Design review of a minibinder against a bacterial DUF1667 domain-containing protein

The starting design was a 93-residue minibinder, built from helices and strands, that could not be placed on its target with any confidence. The target was a bacterial DUF1667 domain-containing protein, and the sequence used may represent a single domain of it. All structures and binding effects described here came from computation, and none was measured.

Target sequence: MKILTCIVCPVGCKIKIDEDGNIQGARCDRGVGFVKRELLSSERILTTTVKIEGGIVRVIPVKSSRPVSKNKLRDIVKRISNISVPAPINRGDVVYEDNDVKLVATRSVPEREDV

Starting binder sequence: GKPFRGVKELEVHAVQEMLKLFKLLEKGNGFKVTLRKNSVTMEDKEPYEIKATIIQEEKGEPARIRISFYAKEDTEETRELFEAVVSVARLYQ

Predicted starting complex, target first:
Amino acid sequence: MKILTCIVCPVGCKIKIDEDGNIQGARCDRGVGFVKRELLSSERILTTTVKIEGGIVRVIPVKSSRPVSKNKLRDIVKRISNISVPAPINRGDVVYEDNDVKLVATRSVPEREDV
Amino acid sequence: GKPFRGVKELEVHAVQEMLKLFKLLEKGNGFKVTLRKNSVTMEDKEPYEIKATIIQEEKGEPARIRISFYAKEDTEETRELFEAVVSVARLYQ
């Protein structure tokens, strides 16, 4: 059994989904629609962190440029946990790309200039 | 600037796999992940500190986990970093 919190409105209904995909606890049509889209989606945006070399901070938040298959998300995070990218990084820059994912920086990180 | 302190509690499944992934992130990302039974410890480290604590110890799932974040400055950037760390844990809800 899976429980989702509906994000369509401020109420935040707790919606339960059994192993057969039956939906329980939805109080409005928009909540049902939200859960159905989440259940049918095999993809989601990946949000994680990437290490930076030579920046004023050591890591940045990144997100995938488009939804990524749910069954790949954990492996992608494992792959990037061991990499680092050189500063500077500008918001919107592609920080990492492979066949499964393109990760884009959500903030800028200037290069450290302490030599 | 004032400090930013973020706390998020989640029910998670496959908690051991999630903890292994956090340990990999700690190694590669240069932030510290402290795993503690029944406790939360905040350490004052620059520019930020991240801790994950298992709140419930019963075997089986789901388990509850608390992610604690501290940053010396409260900015949009430090808040985004906190949310990115939380989103990794959400892969295991």

In each trial, a script applied one or more swaps to the best design so far, called the reference. A variant became the new reference only if it was predicted to bind better.

Trial 1 made E17M in the binder's first helix, and the change was predicted to hurt binding. It replaced a negatively charged glutamate with a flexible, nonpolar methionine. Neither version had a reliable position on the target, so there were no contacts to explain the decline. The starting design remained the reference.

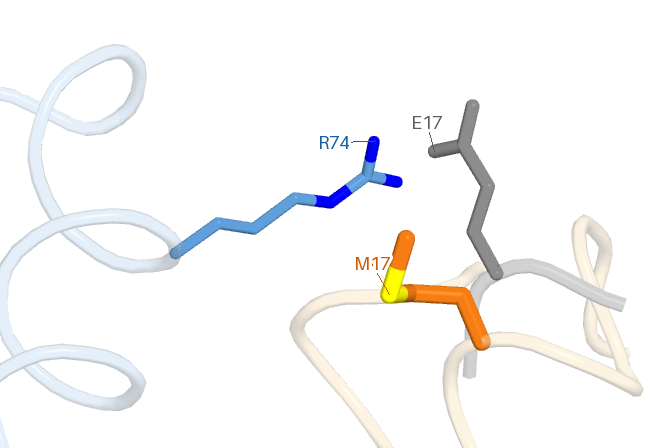
The binder's E17M swap is shown with target Arg74, with the old side chain in gray, the new one in orange and the target residue in blue. These views use one predicted model apiece and draw its polar contacts as dashes; the text counts only contacts that most of the models share.

Trial 2 combined F31N and Y48I, both in binder loops. For binding to the target, the pair was computed to be detrimental. Each swap removed an aromatic ring, leaving a small polar amide at position 31 and a branched aliphatic side chain at position 48. The binder still had no dependable placement, and the loss could not be assigned to either swap. Both were dropped.

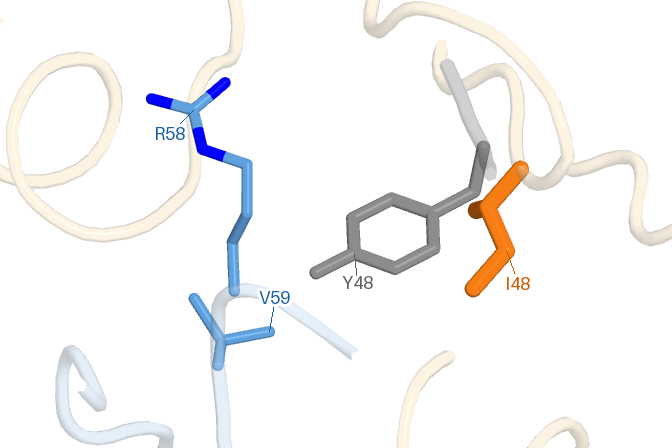
The binder's Y48I swap is shown with target Arg58 and Val59.

Trial 3 made N29Q in the first helix. Its predicted effect on binding, judged against the reference, was a large improvement. The binder now settled into a defined position, with its Gln29 lying against Thr49 on a target strand and hydrogen bonding to both the backbone and the side chain of that residue. Glutamine carries the same amide as asparagine on a chain one methylene longer, and that extra reach probably let it meet the strand's polar groups. N29Q was carried forward.

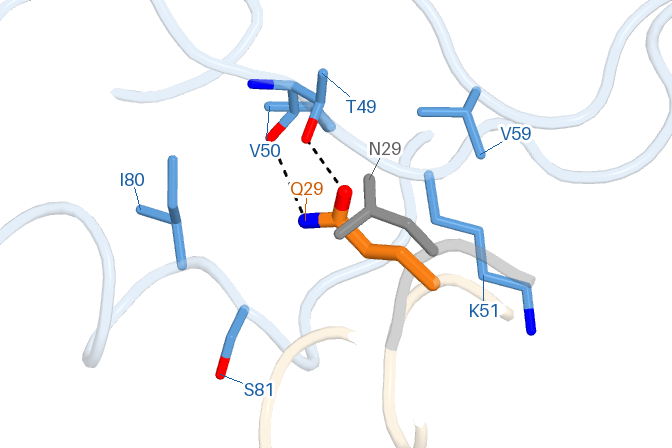
The binder's N29Q swap is shown with target Thr49, Val50, Lys51, Val59, Ile80 and Ser81.

Trial 4 checked E77R, in the binder's second helix, and in silico it looked like a major downgrade. Binder Glu77 had rested against target Arg107, whereas the arginine variant could no longer be placed reliably. Reversing the charge would bring like charges together, so repulsion from target Arg107 was a plausible cause. The reference kept its glutamate.

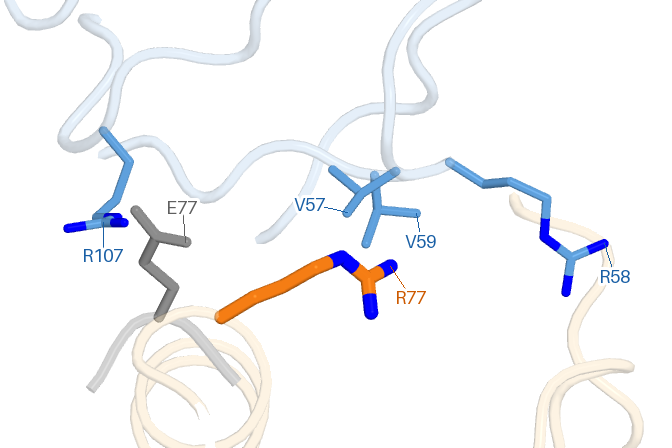
The binder's E77R swap is shown with target Val57, Arg58, Val59 and Arg107.

Trial 5 put L25V into the first helix, and predicted affinity for the target fell sharply. Binder Leu25 had packed against Ser81 on a target helix, but the shorter valine only grazed target Val77 and Ser81. Elsewhere, binder Leu81 lost its contact with target Ile60. Valine probably lacked the reach to fill this space, and its branching close to the backbone also suits a helix less well. The swap was not kept.

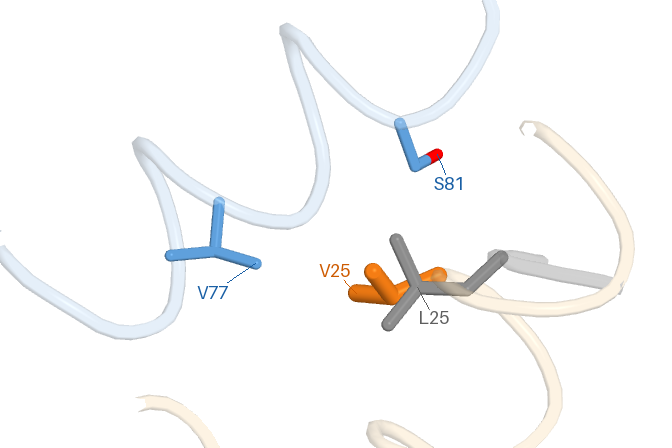
The binder's L25V swap is shown with target Val77 and Ser81.

Trial 6 paired L25Q in the first helix with Y92F in the second. With both installed, the design was predicted to be a far inferior binder. Binder Gln25 made only glancing contact with target Thr48, Thr49, Val77 and Ser81, in place of leucine's packing against Ser81. Binder Phe92 still lay against target Arg74, as the tyrosine had. Along the second helix, Leu81 came away from target Ile60, Ala84 came away from target Pro61, and Ser87 lost its hydrogen bond to the backbone of target Thr47. The contacts cast more suspicion on position 25, although this trial alone could not separate the swaps. Neither was retained.

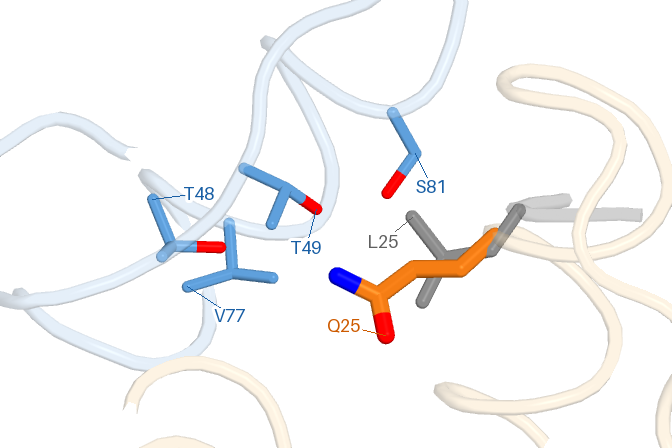
The binder's L25Q swap is shown with target Thr48, Thr49, Val77 and Ser81.

Trial 7 made A84Q in the second helix, a change predicted to hurt binding badly. Binder Ala84 had simply sat against target Pro61. The glutamine touched target Thr47, Thr48, Thr49 and Pro61, and hydrogen bonded to Thr47 and the backbone of Thr48. Binder Phe31 also gained contact with target Val59, binder Glu77 formed a salt bridge with target Arg107, and binder Ser87 traded packing against target Thr47 for a hydrogen bond to it.

Against these gains, binder Glu17 lost its salt bridge to target Lys78, and binder Leu81 lost contact with target Ile60. The contacts did not readily explain so large a decline. One possibility was that the longer side chain shifted a closely fitted helix, while its hydrogen bonds failed to repay the cost of taking an amide out of water. Alanine stayed in the reference.

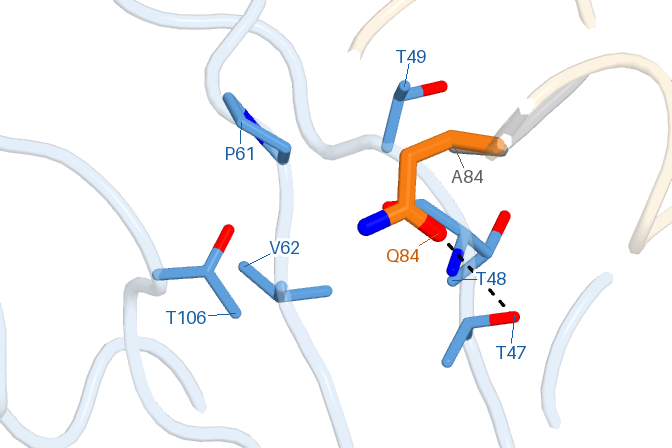
The binder's A84Q swap is shown with target Thr47, Thr48, Thr49, Pro61, Val62 and Thr106.

Trial 8 tested Y92F alone. For binding to the target, it was modelled as roughly neutral. Both rings lay against target Arg74, suggesting that the tyrosine hydroxyl contributed little. Binder Leu81 lost contact with target Val59, and binder Ser87 lost its hydrogen bond to the backbone of target Thr47, without an evident penalty. This result pointed to L25Q as the main liability in trial 6, perhaps because a polar amide was a poor substitute for leucine's nonpolar bulk. The reference retained Tyr92.

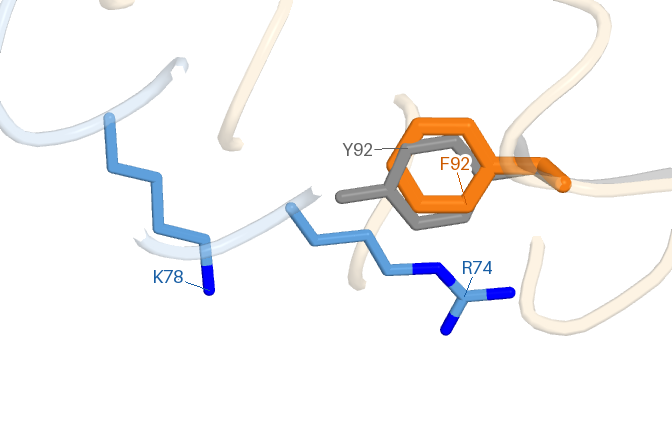
The binder's Y92F swap is shown with target Arg74 and Lys78.

Trial 9 combined L21F in the first helix with E80K in the second. Judged against the reference, the effect was a large reduction in predicted binding. Binder Leu21 had nestled against target Val77 and Lys78, while binder Glu80 had contacted target Pro61 and hydrogen bonded to target Thr106. The variant had no trustworthy placement. The phenyl ring may have crowded the target helix, or the lysine may have failed because it could not accept a hydrogen bond as glutamate does. Their effects could not be separated, and both swaps were discarded.

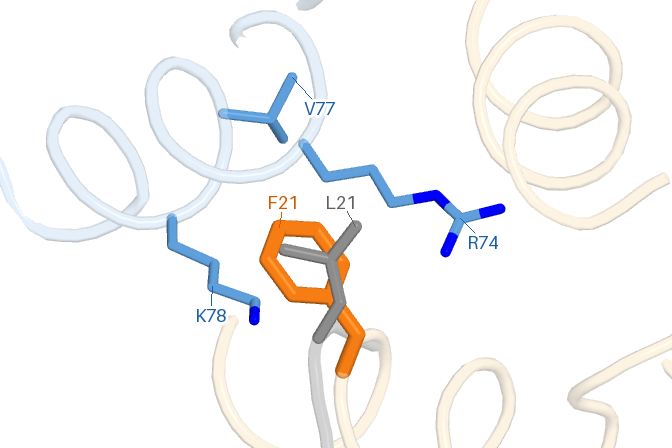
The binder's L21F swap is shown with target Arg74, Val77 and Lys78, with the variant superimposed on the earlier design's pose.

Trial 10 checked E80R, and computationally it looked like a severe downgrade. Where binder Glu80 had engaged target Pro61 and Thr106, the arginine left no well-defined complex. Arginine's side chain donates hydrogen bonds and cannot take over a carboxylate's role as an acceptor. It would also put positive charge near target Arg107, and either feature could have contributed. The reference was unchanged.

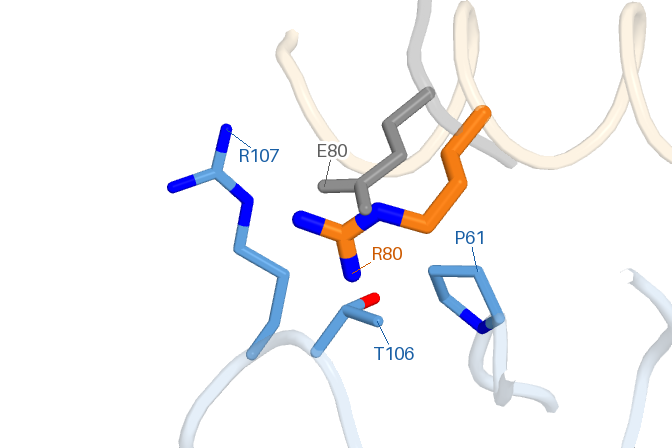
The binder's E80R swap is shown with target Pro61, Thr106 and Arg107, with the variant overlaid on the earlier design's pose.

Trial 11 put F31N into the binder on its own, and expected affinity dropped steeply. Binder Phe31, in the loop just beyond Gln29, had leaned on target Thr49. With asparagine there, the binder's position became uncertain. A small polar group probably could not replace the broad nonpolar face that the ring presented to the target strand. This made F31N a plausible contributor to the result of trial 2, though it left the effect of Y48I unknown. Phe31 was kept.

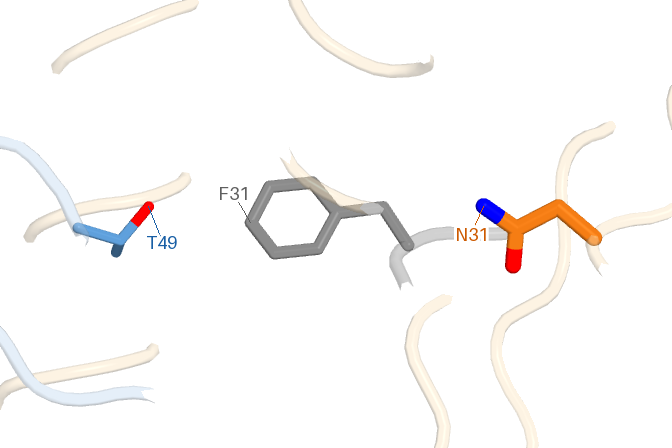
The binder's F31N swap is shown with target Thr49, with the variant superimposed on the earlier design's pose.

Trial 12 installed Y92Q, and the result was predicted to be a much poorer binder. Binder Tyr92 had rested on target Arg74, but the glutamine variant found no reliable seat on the target. Since phenylalanine had been tolerated, the important feature appeared to be the aromatic ring, which offers a flat surface for an arginine side chain to lie along. The swap was rejected.

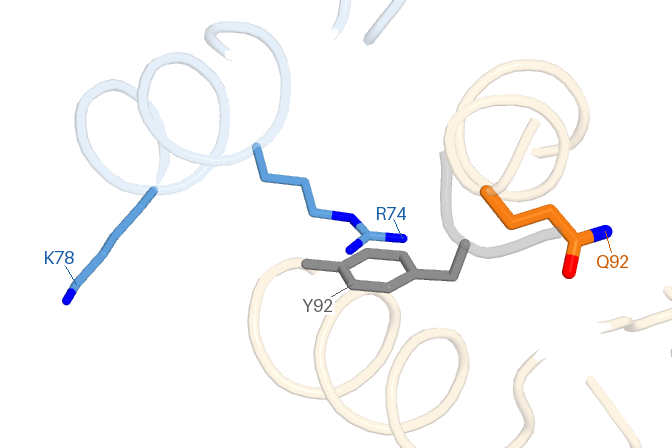
The binder's Y92Q swap is shown with target Arg74 and Lys78.

Trial 13 made E80W, and the change hurt modelled binding greatly. Binder Glu80 had supplied packing against target Pro61 and a hydrogen bond to target Thr106, whereas the tryptophan variant could not be positioned with confidence. Tryptophan is uncharged, so added positive charge could not explain every loss at this position. Lysine, arginine and tryptophan all removed the carboxylate and needed more room, suggesting a preference for glutamate's charge, its size or both. Glu80 stayed.

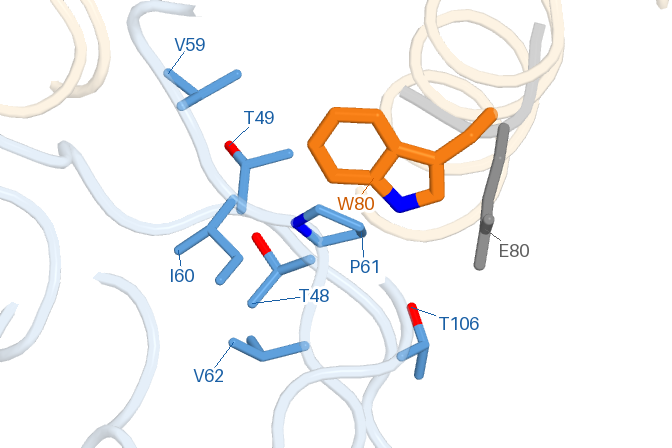
The binder's E80W swap is shown with target Thr48, Thr49, Val59, Ile60, Pro61, Val62 and Thr106.

Trial 14 made E77Y in the second helix. For binding to the target, it was predicted to be strongly beneficial. Binder Glu77 had contacted only target Arg107. The tyrosine kept that contact, extended across target Val57 and Pro61, and hydrogen bonded to the backbone of target Val59. A large ring with a polar tip seemed well matched to this patch of nonpolar side chains and accessible backbone.

Elsewhere, binder Gln29 gained contact with target Lys51, and binder Phe31 with target Val59. Binder Glu17 lost its salt bridges to target Arg74 and Lys78, and binder Leu81 parted from target Ile60. The Leu81 contact therefore looked dispensable, and its loss was unlikely to explain the earlier declines by itself. E77Y joined N29Q in the reference.

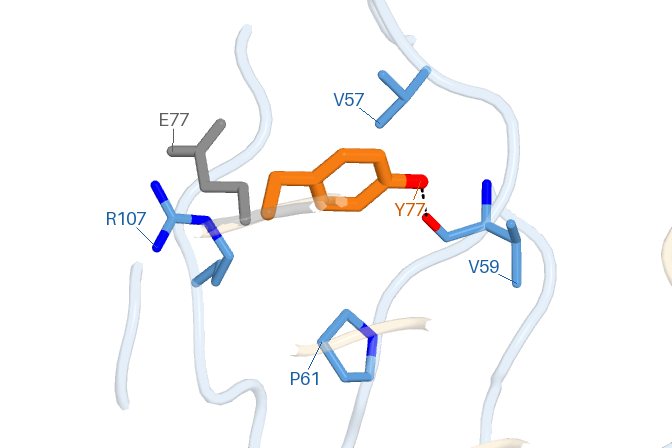
The binder's E77Y swap is shown with target Val57, Val59, Pro61 and Arg107.

Trial 15 combined K20E in the first helix with R90E in the second. Their computed effect on binding, relative to the reference, was an improvement. Binder position 20 made no lasting contact with the target before or after, and position 90 went from no steady contact to merely brushing target Arg44. Binder Phe31 gained contact with target Arg58, while binder Leu81 and Val88 lost theirs with target Val59 and Thr48, respectively. Direct contacts did little to explain the gain. Both swaps made the binder more negative, which may have suited a target surface rich in arginine and lysine. Neither could be credited alone, and both were carried forward.

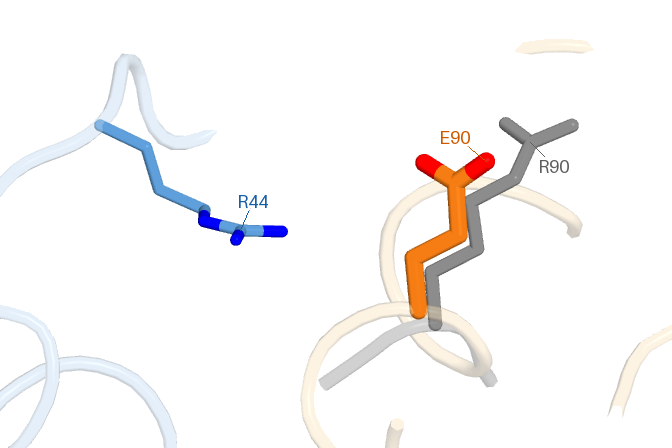
The binder's R90E swap is shown with target Arg44.

Trial 16 checked E17D in the first helix, and in silico it looked like a wash. In the current reference, binder Glu17 again formed a salt bridge with target Arg74, but the shorter aspartate made no persistent contact. That bridge apparently added little. Aspartate preserved the negative charge that methionine had removed in trial 1, so charge may have mattered more than the specific pairing, although the earlier trial had no defined interface to compare. The reference kept Glu17.

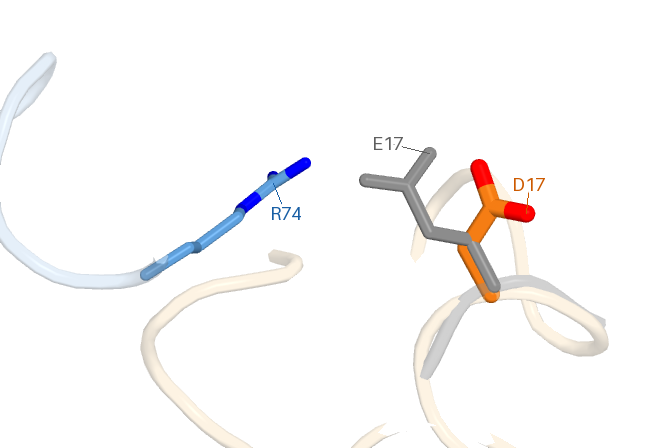
The binder's E17D swap is shown with target Arg74.

Trial 17 put Y77H into the binder, and predicted affinity fell a long way. Like the tyrosine, binder His77 contacted target Val57 and hydrogen bonded to the backbone of target Val59, but it gave up target Pro61 and Arg107 while picking up Ile60. The surrounding interface shifted too. Binder Gln29 gained a hydrogen bond to the backbone of target Ser81 and left target Val59, and binder Phe31 exchanged target Arg58 for Thr49. Binder Glu46 formed a salt bridge with target Arg58, and binder Leu25 lost contact with target Val77. Keeping the hydrogen bond at position 77 was evidently not enough, and tyrosine's advantage probably depended on its larger ring spanning the patch. The swap was dropped.

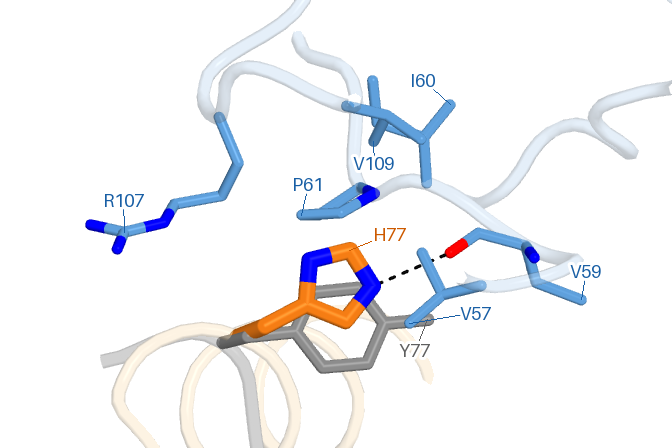
The binder's Y77H swap is shown with target Val57, Val59, Ile60, Pro61, Arg107 and Val109.

The best design overall came from trial 15 and carried K20E, N29Q, E77Y and R90E. It was predicted to bind far better than the starting design, and its interface was modelled with confidence.

Final binder sequence: GKPFRGVKELEVHAVQEMLELFKLLEKGQGFKVTLRKNSVTMEDKEPYEIKATIIQEEKGEPARIRISFYAKEDTEYTRELFEAVVSVAELYQ

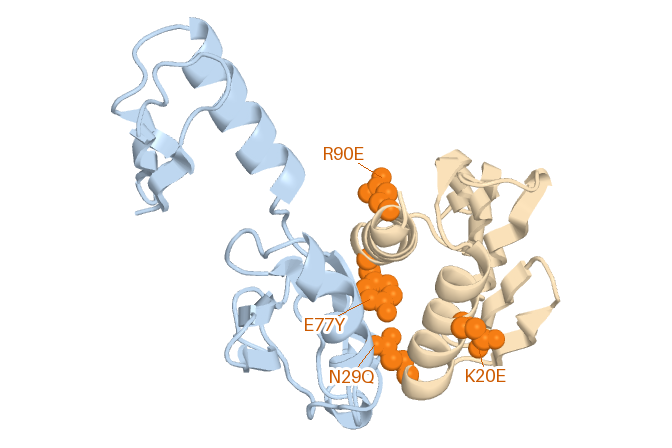
The whole final complex is shown with the target in pale blue, the binder in pale orange and the side chains that differ from the start as orange spheres.

Against this target, the predictions most clearly favored glutamine at binder position 29, reaching target Thr49 and its backbone, and tyrosine at position 77, covering target Val57, Pro61 and Arg107 while hydrogen bonding to the backbone of Val59. They also favored glutamate at position 80, which in the final design touched target Pro61, hydrogen bonded to Thr106 and formed a salt bridge with Arg107. Around these, the preferred binder residues were Leu25 against target Val77 and Ser81, Phe31 against target Arg58 and Val59, a small Ala84 against target Thr48, and tyrosine or phenylalanine at position 92 against target Arg74.

Other parts of the modelled interface were never tested individually. These included salt bridges from binder Asp44 and Glu76 to target Arg58 and Arg107, respectively, the packing of binder Pro47 and Tyr48 against target Val57, and that of binder Leu21, Leu24 and Leu91 along the target helix.

Overall, the predictions favored a binder with closely fitted nonpolar and aromatic side chains, hydrogen bonds to the target's strand backbone and, more tentatively, extra negative charge around the edge of the interface. They disfavored positive charge at binder positions 77 and 80, histidine at 77, bulkier replacements at 80 and 84, a shorter or polar side chain at 25, and polar amides in place of the rings at 31 and 92.